Reading a minibinder's interface with a helix-turn-helix protein

The starting design is a 71-residue helical minibinder that lies against the N-terminal loop and neighbouring helices of a helix-turn-helix domain-containing protein from Thiolapillus sp. All structures and effects on binding here are computed, not measured.

Target: MQDKALTPGEIIKKARKSGPTPLSQYEFGQKWGKSQSTICKYENNEADPPGDLLIHCMNIITKESFVAPNIRVVTIDNLIEKTRKVLGSGDRAASRLALMTFLEEIETSTT

Starting design: MSKLEYKKLLLEAIAMPPKKAIELFEYEIKNGKDKKLVKLFKSIDRNIYPGDPEIYVAYMIFNFKLWIKSQ

Structure prediction before any mutation:
């Protein structure tokens, strides 16, 4: 069980290694105009990465959670079946109302 | 707190302006009854990106999201 936050350096390293072929610090640095030694310092928490680099790495990690080997592609049919199984009982009425409210918010914002 | 309740708090924090989200996190640190959540929020370094509340809140939210997945 994780009980503490990832440091910025841990986030950089995790993002760098997240692709099908993990990038070296040199290869990753070239994409960002940073030397290998600069990337190494970020990963060891010896220097704070620029905010835009940190956000980019966070987005890579989040996208990897959706595109990992167990990629979850949710079709409308999958969503309907999941909703029926999870929310179908009588003691889930508040949850069904919450979901309906969310859907209504989406509907009004697309007009 | 349940995992659903954590997700609701996460969604609330995402919907807030950065300043309000920081206030919510500070409130939970001071007054939260969920010791595991308080421990997570205390473990986040408050002093990174001091002039950039948008960046800091994105970092907080990212860690909260990952932590929820690990529960």
């Amino acid at each position: 069980m994780q009980d503490k936050a990832l440091t910025p350096g841990e986030i950089i390293k995790k993002a760098r290694k997240s692709g099908p072929t993990p990038l070296s610090q040199y290869e990753f640095g070239q994409k960002w105009g940073k030397s290998q030694s600069t990337i190494c310092k970020y990963e060891n928490n010896e220097a704070d990465p620029p905010g835009d680099l940190l956000i980019h790495c966070m987005n890579i990690i989040t996208k990897e959670s959706f595109v990992a080997p167990n990629i979850r592609v949710v079709t409308i049919d999958n969503l309907i079946e999941k909703t029926r199984k999870v929310l179908g009982s009588g003691d889930r009425a508040a949850s069904r109302l919450a979901l309906m409210t969310f859907l209504e918010e989406i509907e009004t914002s697309t007009t | 707190m349940s995992k659903l309740e954590y997700k609701k708090l996460l969604l609330e924090a995402i919907a807030m302006p950065p300043k309000k989200a920081i206030e919510l996190f500070e409130y939970e640190i001071k007054n939260g009854k969920d010791k595991k959540l308080v421990k997570l929020f205390k473990s986040i370094d408050r002093n990174i990106y001091p002039g950039d509340p948008e960046i800091y809140v994105a970092y907080m939210i990212f860690n909260f999201k990952l932590w929820i997945k690990s529960q």

The binder's third and fourth helices flank target residues Met1 to Leu6. Binder Ser43 hydrogen-bonds to the backbone of target Ala5, and binder Tyr59 and Asn63 to that of target Leu6. Binder Phe62 meets target Leu6, Ile11, Met58 and Ile61, while binder Tyr49 reaches target Pro49 and Leu54.

Every edit is to the binder, and each variant is compared with the incumbent, the best design so far.

Q: Ile14, with no stable target contact, goes to Lys, and Leu40, against target Lys4 and Ala5, to Phe. What happens?

A: The pair is predicted to strengthen binding and is kept. Phe40 has the same partners, Lys14 grazes target Pro69, and binder Phe62 gains target Phe66, although binder Lys39 loses its salt bridge to target Asp3. Neither edit can be credited alone.

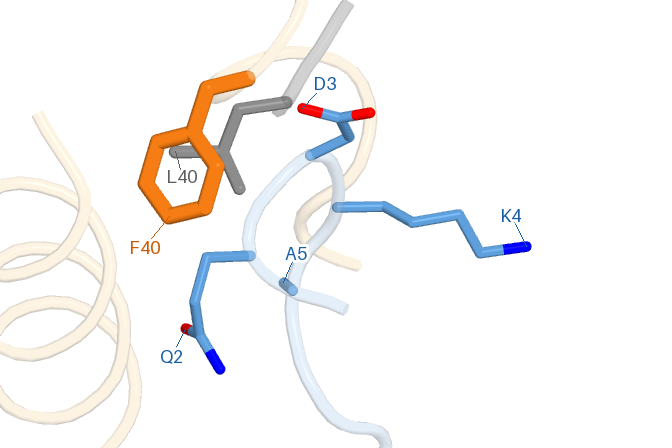
Leu40 to Phe beside target Gln2 to Ala5, with the old side chain gray, the new one orange and target residues blue. The close-ups each come from a single predicted structure, whose polar contacts are dashed; the description keeps to bonds found in a majority of the models.

Q: Phe40, on target Lys4 and Ala5, returns to Leu, with Lys19 to Glu, Ile29 to Lys and Lys42 to Glu off the interface. How does this compare?

A: It ranks about level, so the incumbent stays. Leu40 keeps both partners, suggesting that this position does not require a ring.

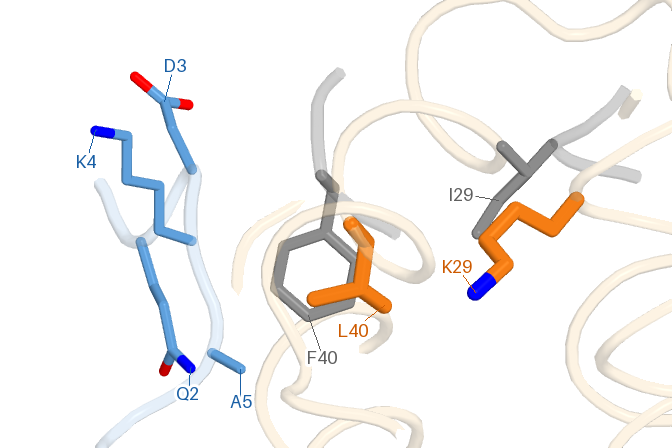
Phe40 to Leu and Ile29 to Lys, with target Gln2 to Ala5.

Q: Tyr59, bonded to target Leu6 and touching Pro8, Ile11 and Leu54, goes to Phe. Ala13 to Gly, Leu66 to Val and Ser70 to Met alter residues near target Pro69, Leu6 and Gln2, respectively. What follows?

A: Affinity is expected to fall sharply. Phe59 still meets target Leu6, Pro8 and Ile11 but has no hydroxyl for the backbone hydrogen bond. That is a plausible cause, though the other edits may contribute.

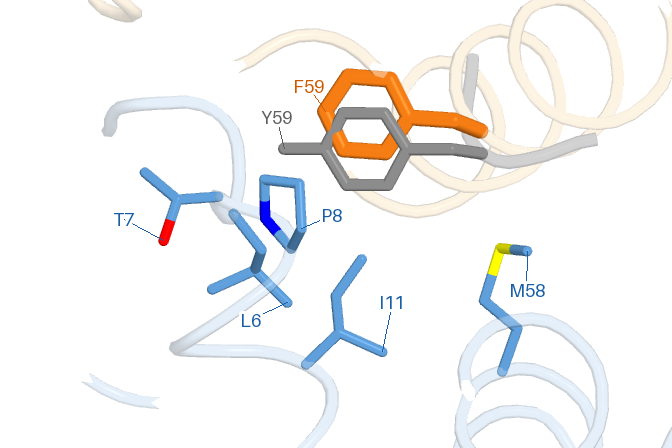
Tyr59 to Phe among target Leu6, Thr7, Pro8, Ile11 and Met58.

Q: Leu66 only brushes target Gln2 and Leu6. What does Leu66 to Glu do?

A: Predicted binding is essentially unchanged. Glu66 skims target Gln2, Ile61 and Thr62, and is probably exposed enough to keep its charge in water.

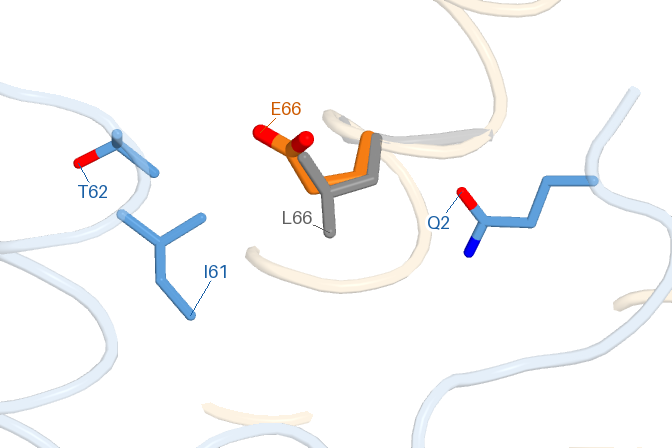
Leu66 to Glu near target Gln2, Ile61 and Thr62.

Q: Phe62 sits among target Leu6, Ile11, Met58, Ile61, Thr62 and Phe66. How does Phe62 to Trp fare?

A: It is expected to enhance affinity and joins the incumbent. Trp62 retains the central hydrophobic partners and hydrogen-bonds to the backbone of target Met58, while binder Tyr49 adds a backbone hydrogen bond with target Asp48. The indole likely suits this patch by combining a broad nonpolar face with an NH donor.

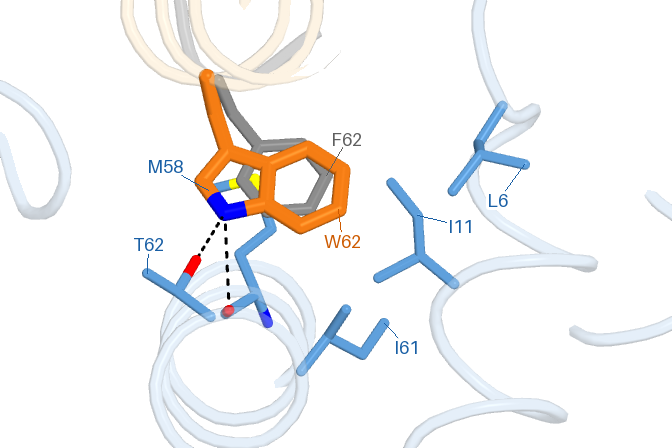
Phe62 to Trp among target Leu6, Ile11, Met58, Ile61 and Thr62.

Q: Ile48, touching target Pro8 and Asp48, goes to Arg, and Lys42, off the interface, to Glu. What is the result?

A: The ranking hardly moves, and neither edit is kept. Arg48 forms a salt bridge with target Asp48 and hydrogen bonds to target Asn45 and the Ala47 backbone. These may only repay the cost of shedding water.

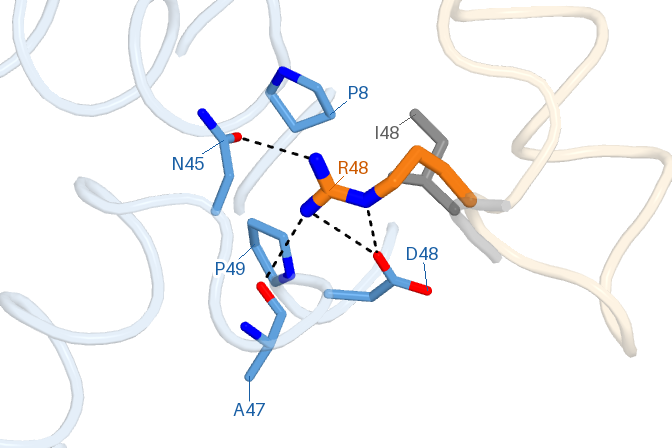
Ile48 to Arg with target Pro8, Asn45, Ala47 and Asp48.

Q: Ile55, resting on target Gly51, goes to Val, and Asn63, bonded to target Leu6, to Phe. Leu66 to Ile and Trp67 to Gln change a light contact and a hydrogen bond with target Gln2, respectively. What happens?

A: The variant ranks far lower, with no reliable docked structure. Phe cannot replace the hydrogen-bonding amide of Asn63, which makes it a suspect, but the cause is unresolved.

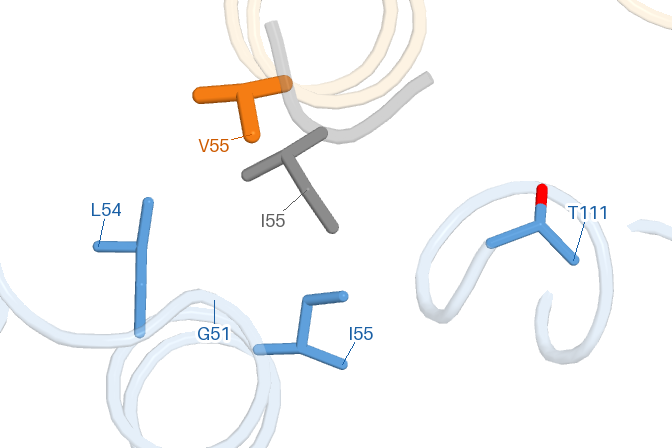
Ile55 to Val, overlaid on the earlier pose, near target Gly51, Leu54 and Ile55.

Q: Trp67, bonded to the target Gln2 backbone and touching Asp3, goes to Ile, and Leu9, off the interface, to Ile. How do they fare?

A: Together they are predicted to weaken binding. Ile67 touches both target residues but cannot make the hydrogen bond. That may matter, as may the change within the binder's first helix.

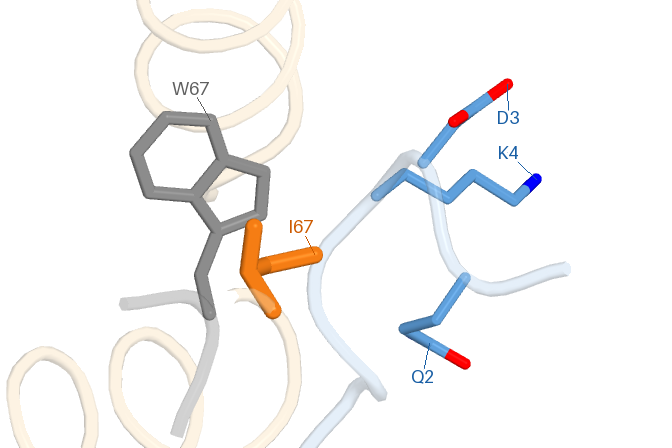
Trp67 to Ile beside target Gln2, Asp3 and Lys4.

Q: Ile55, on target Gly51, goes to Phe, and Leu66, at the edge of target Gln2 and Leu6, to Val. What follows?

A: A large loss of affinity is expected. Phe55 extends to target Leu54 and Ile55, but binder Ile48 and Tyr49 lose hold of target Asp48. The ring may push that loop aside, although Val66, a poor helix former, could share the blame.

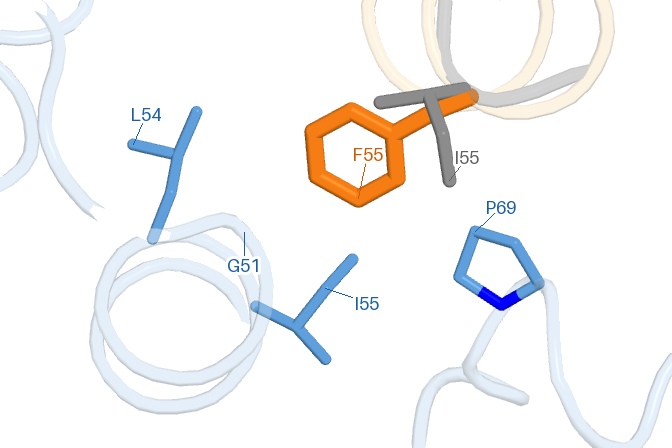
Ile55 to Phe beside target Gly51, Leu54 and Ile55.

Q: Trp67, against target Gln2 and Asp3, goes to Tyr, and Lys69, without a stable partner, to Ile. How does this rank?

A: About the same, leaving the incumbent in place. Tyr67 only grazes target Gln2, and binder Ser70 picks up target Met1. The Trp67 hydrogen bond therefore seems dispensable, at least here.

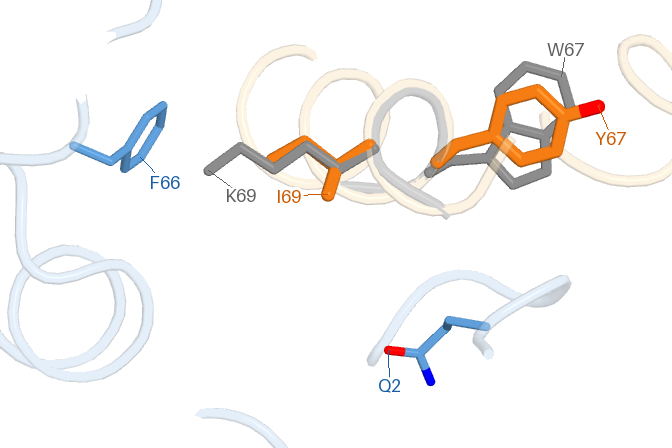
Trp67 to Tyr and Lys69 to Ile, with target Gln2 and Phe66.

Q: Tyr59, bonded to target Leu6, goes to Trp. Pro50 to Lys, Ala58 to Val and Leu66 to Met alter light contacts with target Asp48, Met58 and Gln2, respectively. What happens?

A: Binding is predicted to weaken greatly, and the complex cannot be modelled with confidence. Like Phe, Trp lacks the Tyr59 hydroxyl, and it may also crowd the site, but no edit is isolated.

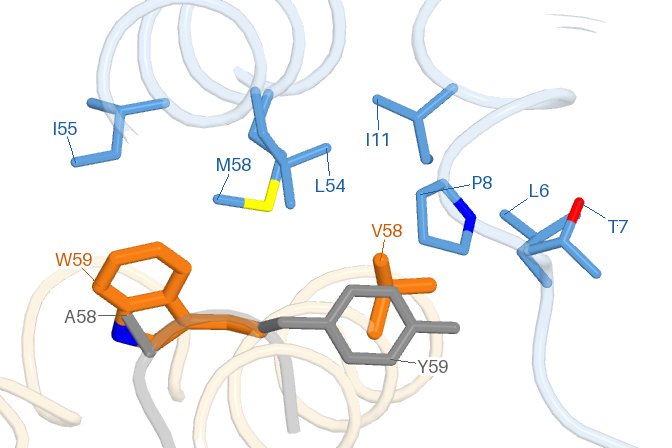
Tyr59 to Trp and Ala58 to Val, with target Leu6, Pro8, Ile11, Leu54 and Met58.

Q: Lys7 has no lasting contact with the target. What does Lys7 to Glu do?

A: Expected affinity holds steady, and the incumbent remains. Glu7 also finds no partner, which probably makes the charge reversal unimportant.

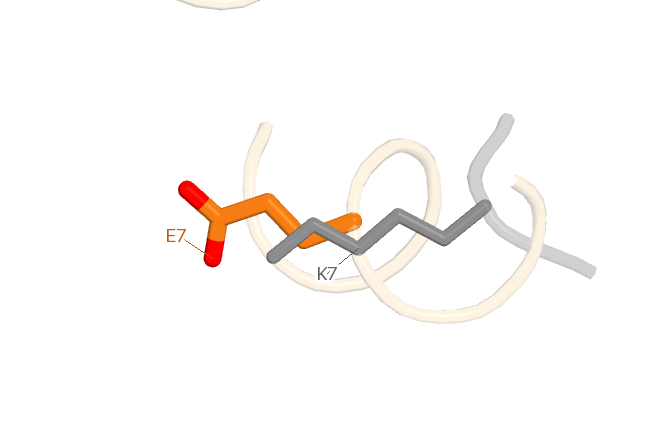
Lys7 to Glu, with no target residue close enough to draw.

Q: Ile48, on target Pro8 and Asp48, goes to Arg, with Lys7 to Glu, Gly51 to Lys and Val57 to Ala off the interface. How does this compare?

A: It ranks higher, and all four edits are carried forward. Arg48 again bonds to target Asn45, Ala47 and Asp48, and binder Asp45 now meets target Thr7 and Pro8. Since Arg48 and Glu7 each appeared in level variants, Lys51 or Ala57 may help indirectly, perhaps by settling the loop.

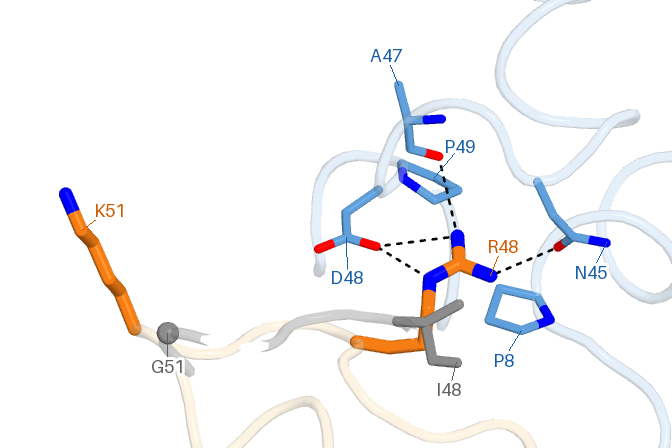
Ile48 to Arg and Gly51 to Lys, with target Pro8, Asn45, Ala47 and Asp48.

Q: Pro50, brushing target Asp48, goes to Lys, and Leu4, off the interface, to Ala. What follows?

A: The pair is expected to reduce affinity greatly. Neither new residue contacts the target, yet binder Asp45 loses target Thr7 and Pro8, and binder Tyr49 loses its bond to target Asp48. Proline's rigidity may shape this loop, though Ala4 could also contribute.

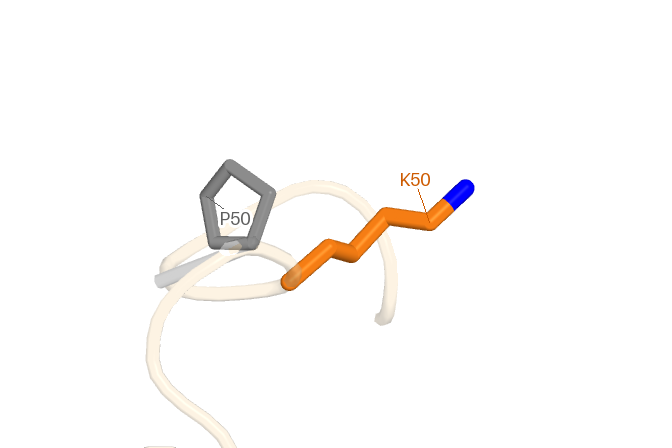
Pro50 to Lys, with no target residue close enough to draw.

Q: Lys69 makes glancing contact with target Glu64. How does Lys69 to Gln fare?

A: There is no clear change in rank, so it is not kept. Gln69 gives up the contact, which was probably too slight to matter.

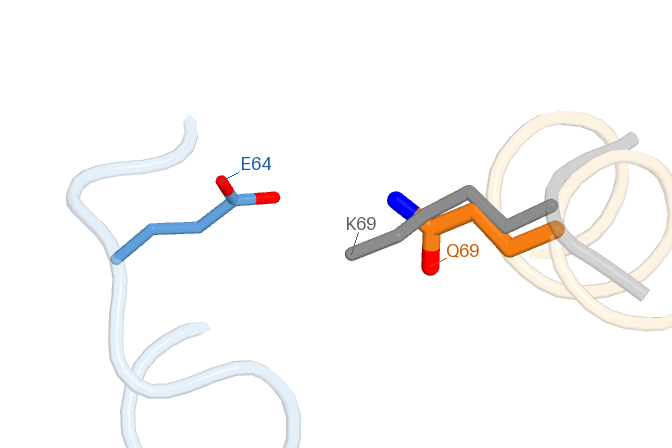
Lys69 to Gln near target Glu64.

Q: Ser43 touches target Lys4 and bonds to the Ala5 backbone. What does Ser43 to Trp do?

A: This edit alone is predicted to weaken binding severely. Trp43 contacts target Lys4, Ala5 and Thr7, but the hydrogen bond disappears, and binder Phe40 and Asp45 lose contacts. Its bulk likely holds the helix away from the target backbone.

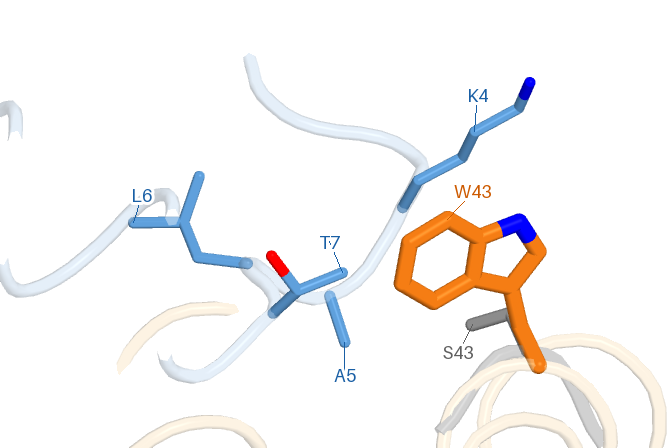
Ser43 to Trp beside target Lys4 to Thr7.

Q: Trp67, now just skimming target Gln2 and Asp3, goes to Phe, and Leu24, off the interface, to Phe. What happens?

A: The variant ranks much lower. Neither Phe contacts the target, binder Asp45 loses target Thr7 and Pro8, and binder Arg48 loses target Pro8. Trp67's faint contacts hardly explain so large a drop, so Phe24 may be disturbing the binder's fold.

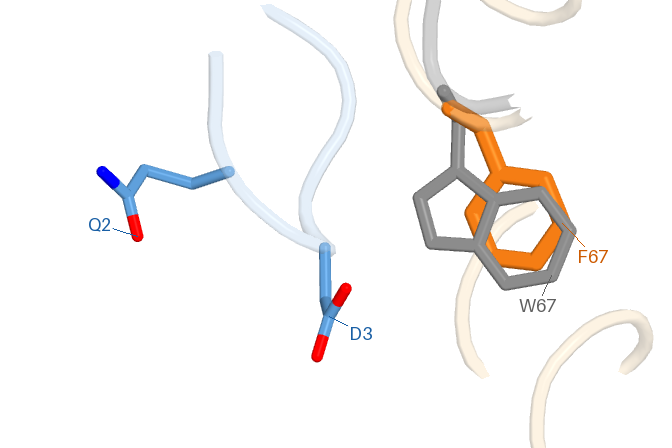
Trp67 to Phe near target Gln2 and Asp3.

The best design carries Lys7 to Glu, Ile14 to Lys, Leu40 to Phe, Ile48 to Arg, Gly51 to Lys, Val57 to Ala and Phe62 to Trp. It ranks far higher than the start, and its interface is predicted with confidence.

Final design: MSKLEYEKLLLEAKAMPPKKAIELFEYEIKNGKDKKLVKFFKSIDRNRYPKDPEIYAAYMIWNFKLWIKSQ

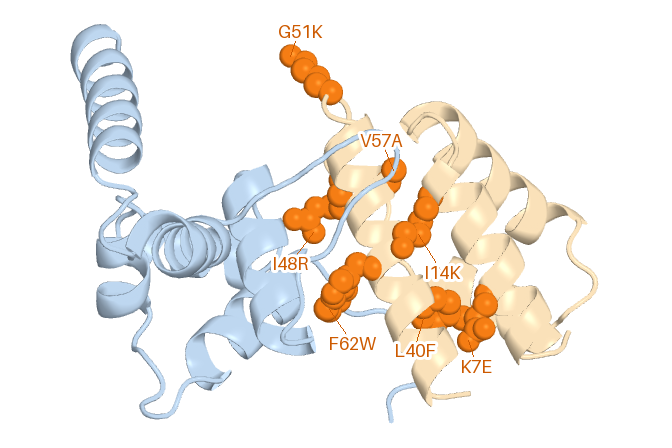
The final complex, with the target pale blue, the binder pale orange and side chains that differ from the start as orange spheres.

The predictions favor a binder that hydrogen-bonds to the target's N-terminal backbone and covers the hydrophobic patch beside it. Single edits give the firmest lessons: Trp at binder position 62 for the patch around target Ile11 and Met58, and small, polar Ser at 43 for target Ala5. Combined edits support keeping binder Tyr59 and Asn63 against target Leu6, Ile55 over target Gly51, and Pro50 in the loop. There, binder Tyr49 and Arg48 engage target Asp48, though Arg's own benefit is unproven.

Binder position 40 appears to accept Leu or Phe, while 7 and 69 tolerate a change of charge and 66 accepts Glu. The predictions argue against bulk at 43 and, less certainly, against a ring at 55, removing the hydroxyl at 59, or Ile or Phe at 67. New contacts do not appear to make up for displacing those already in place.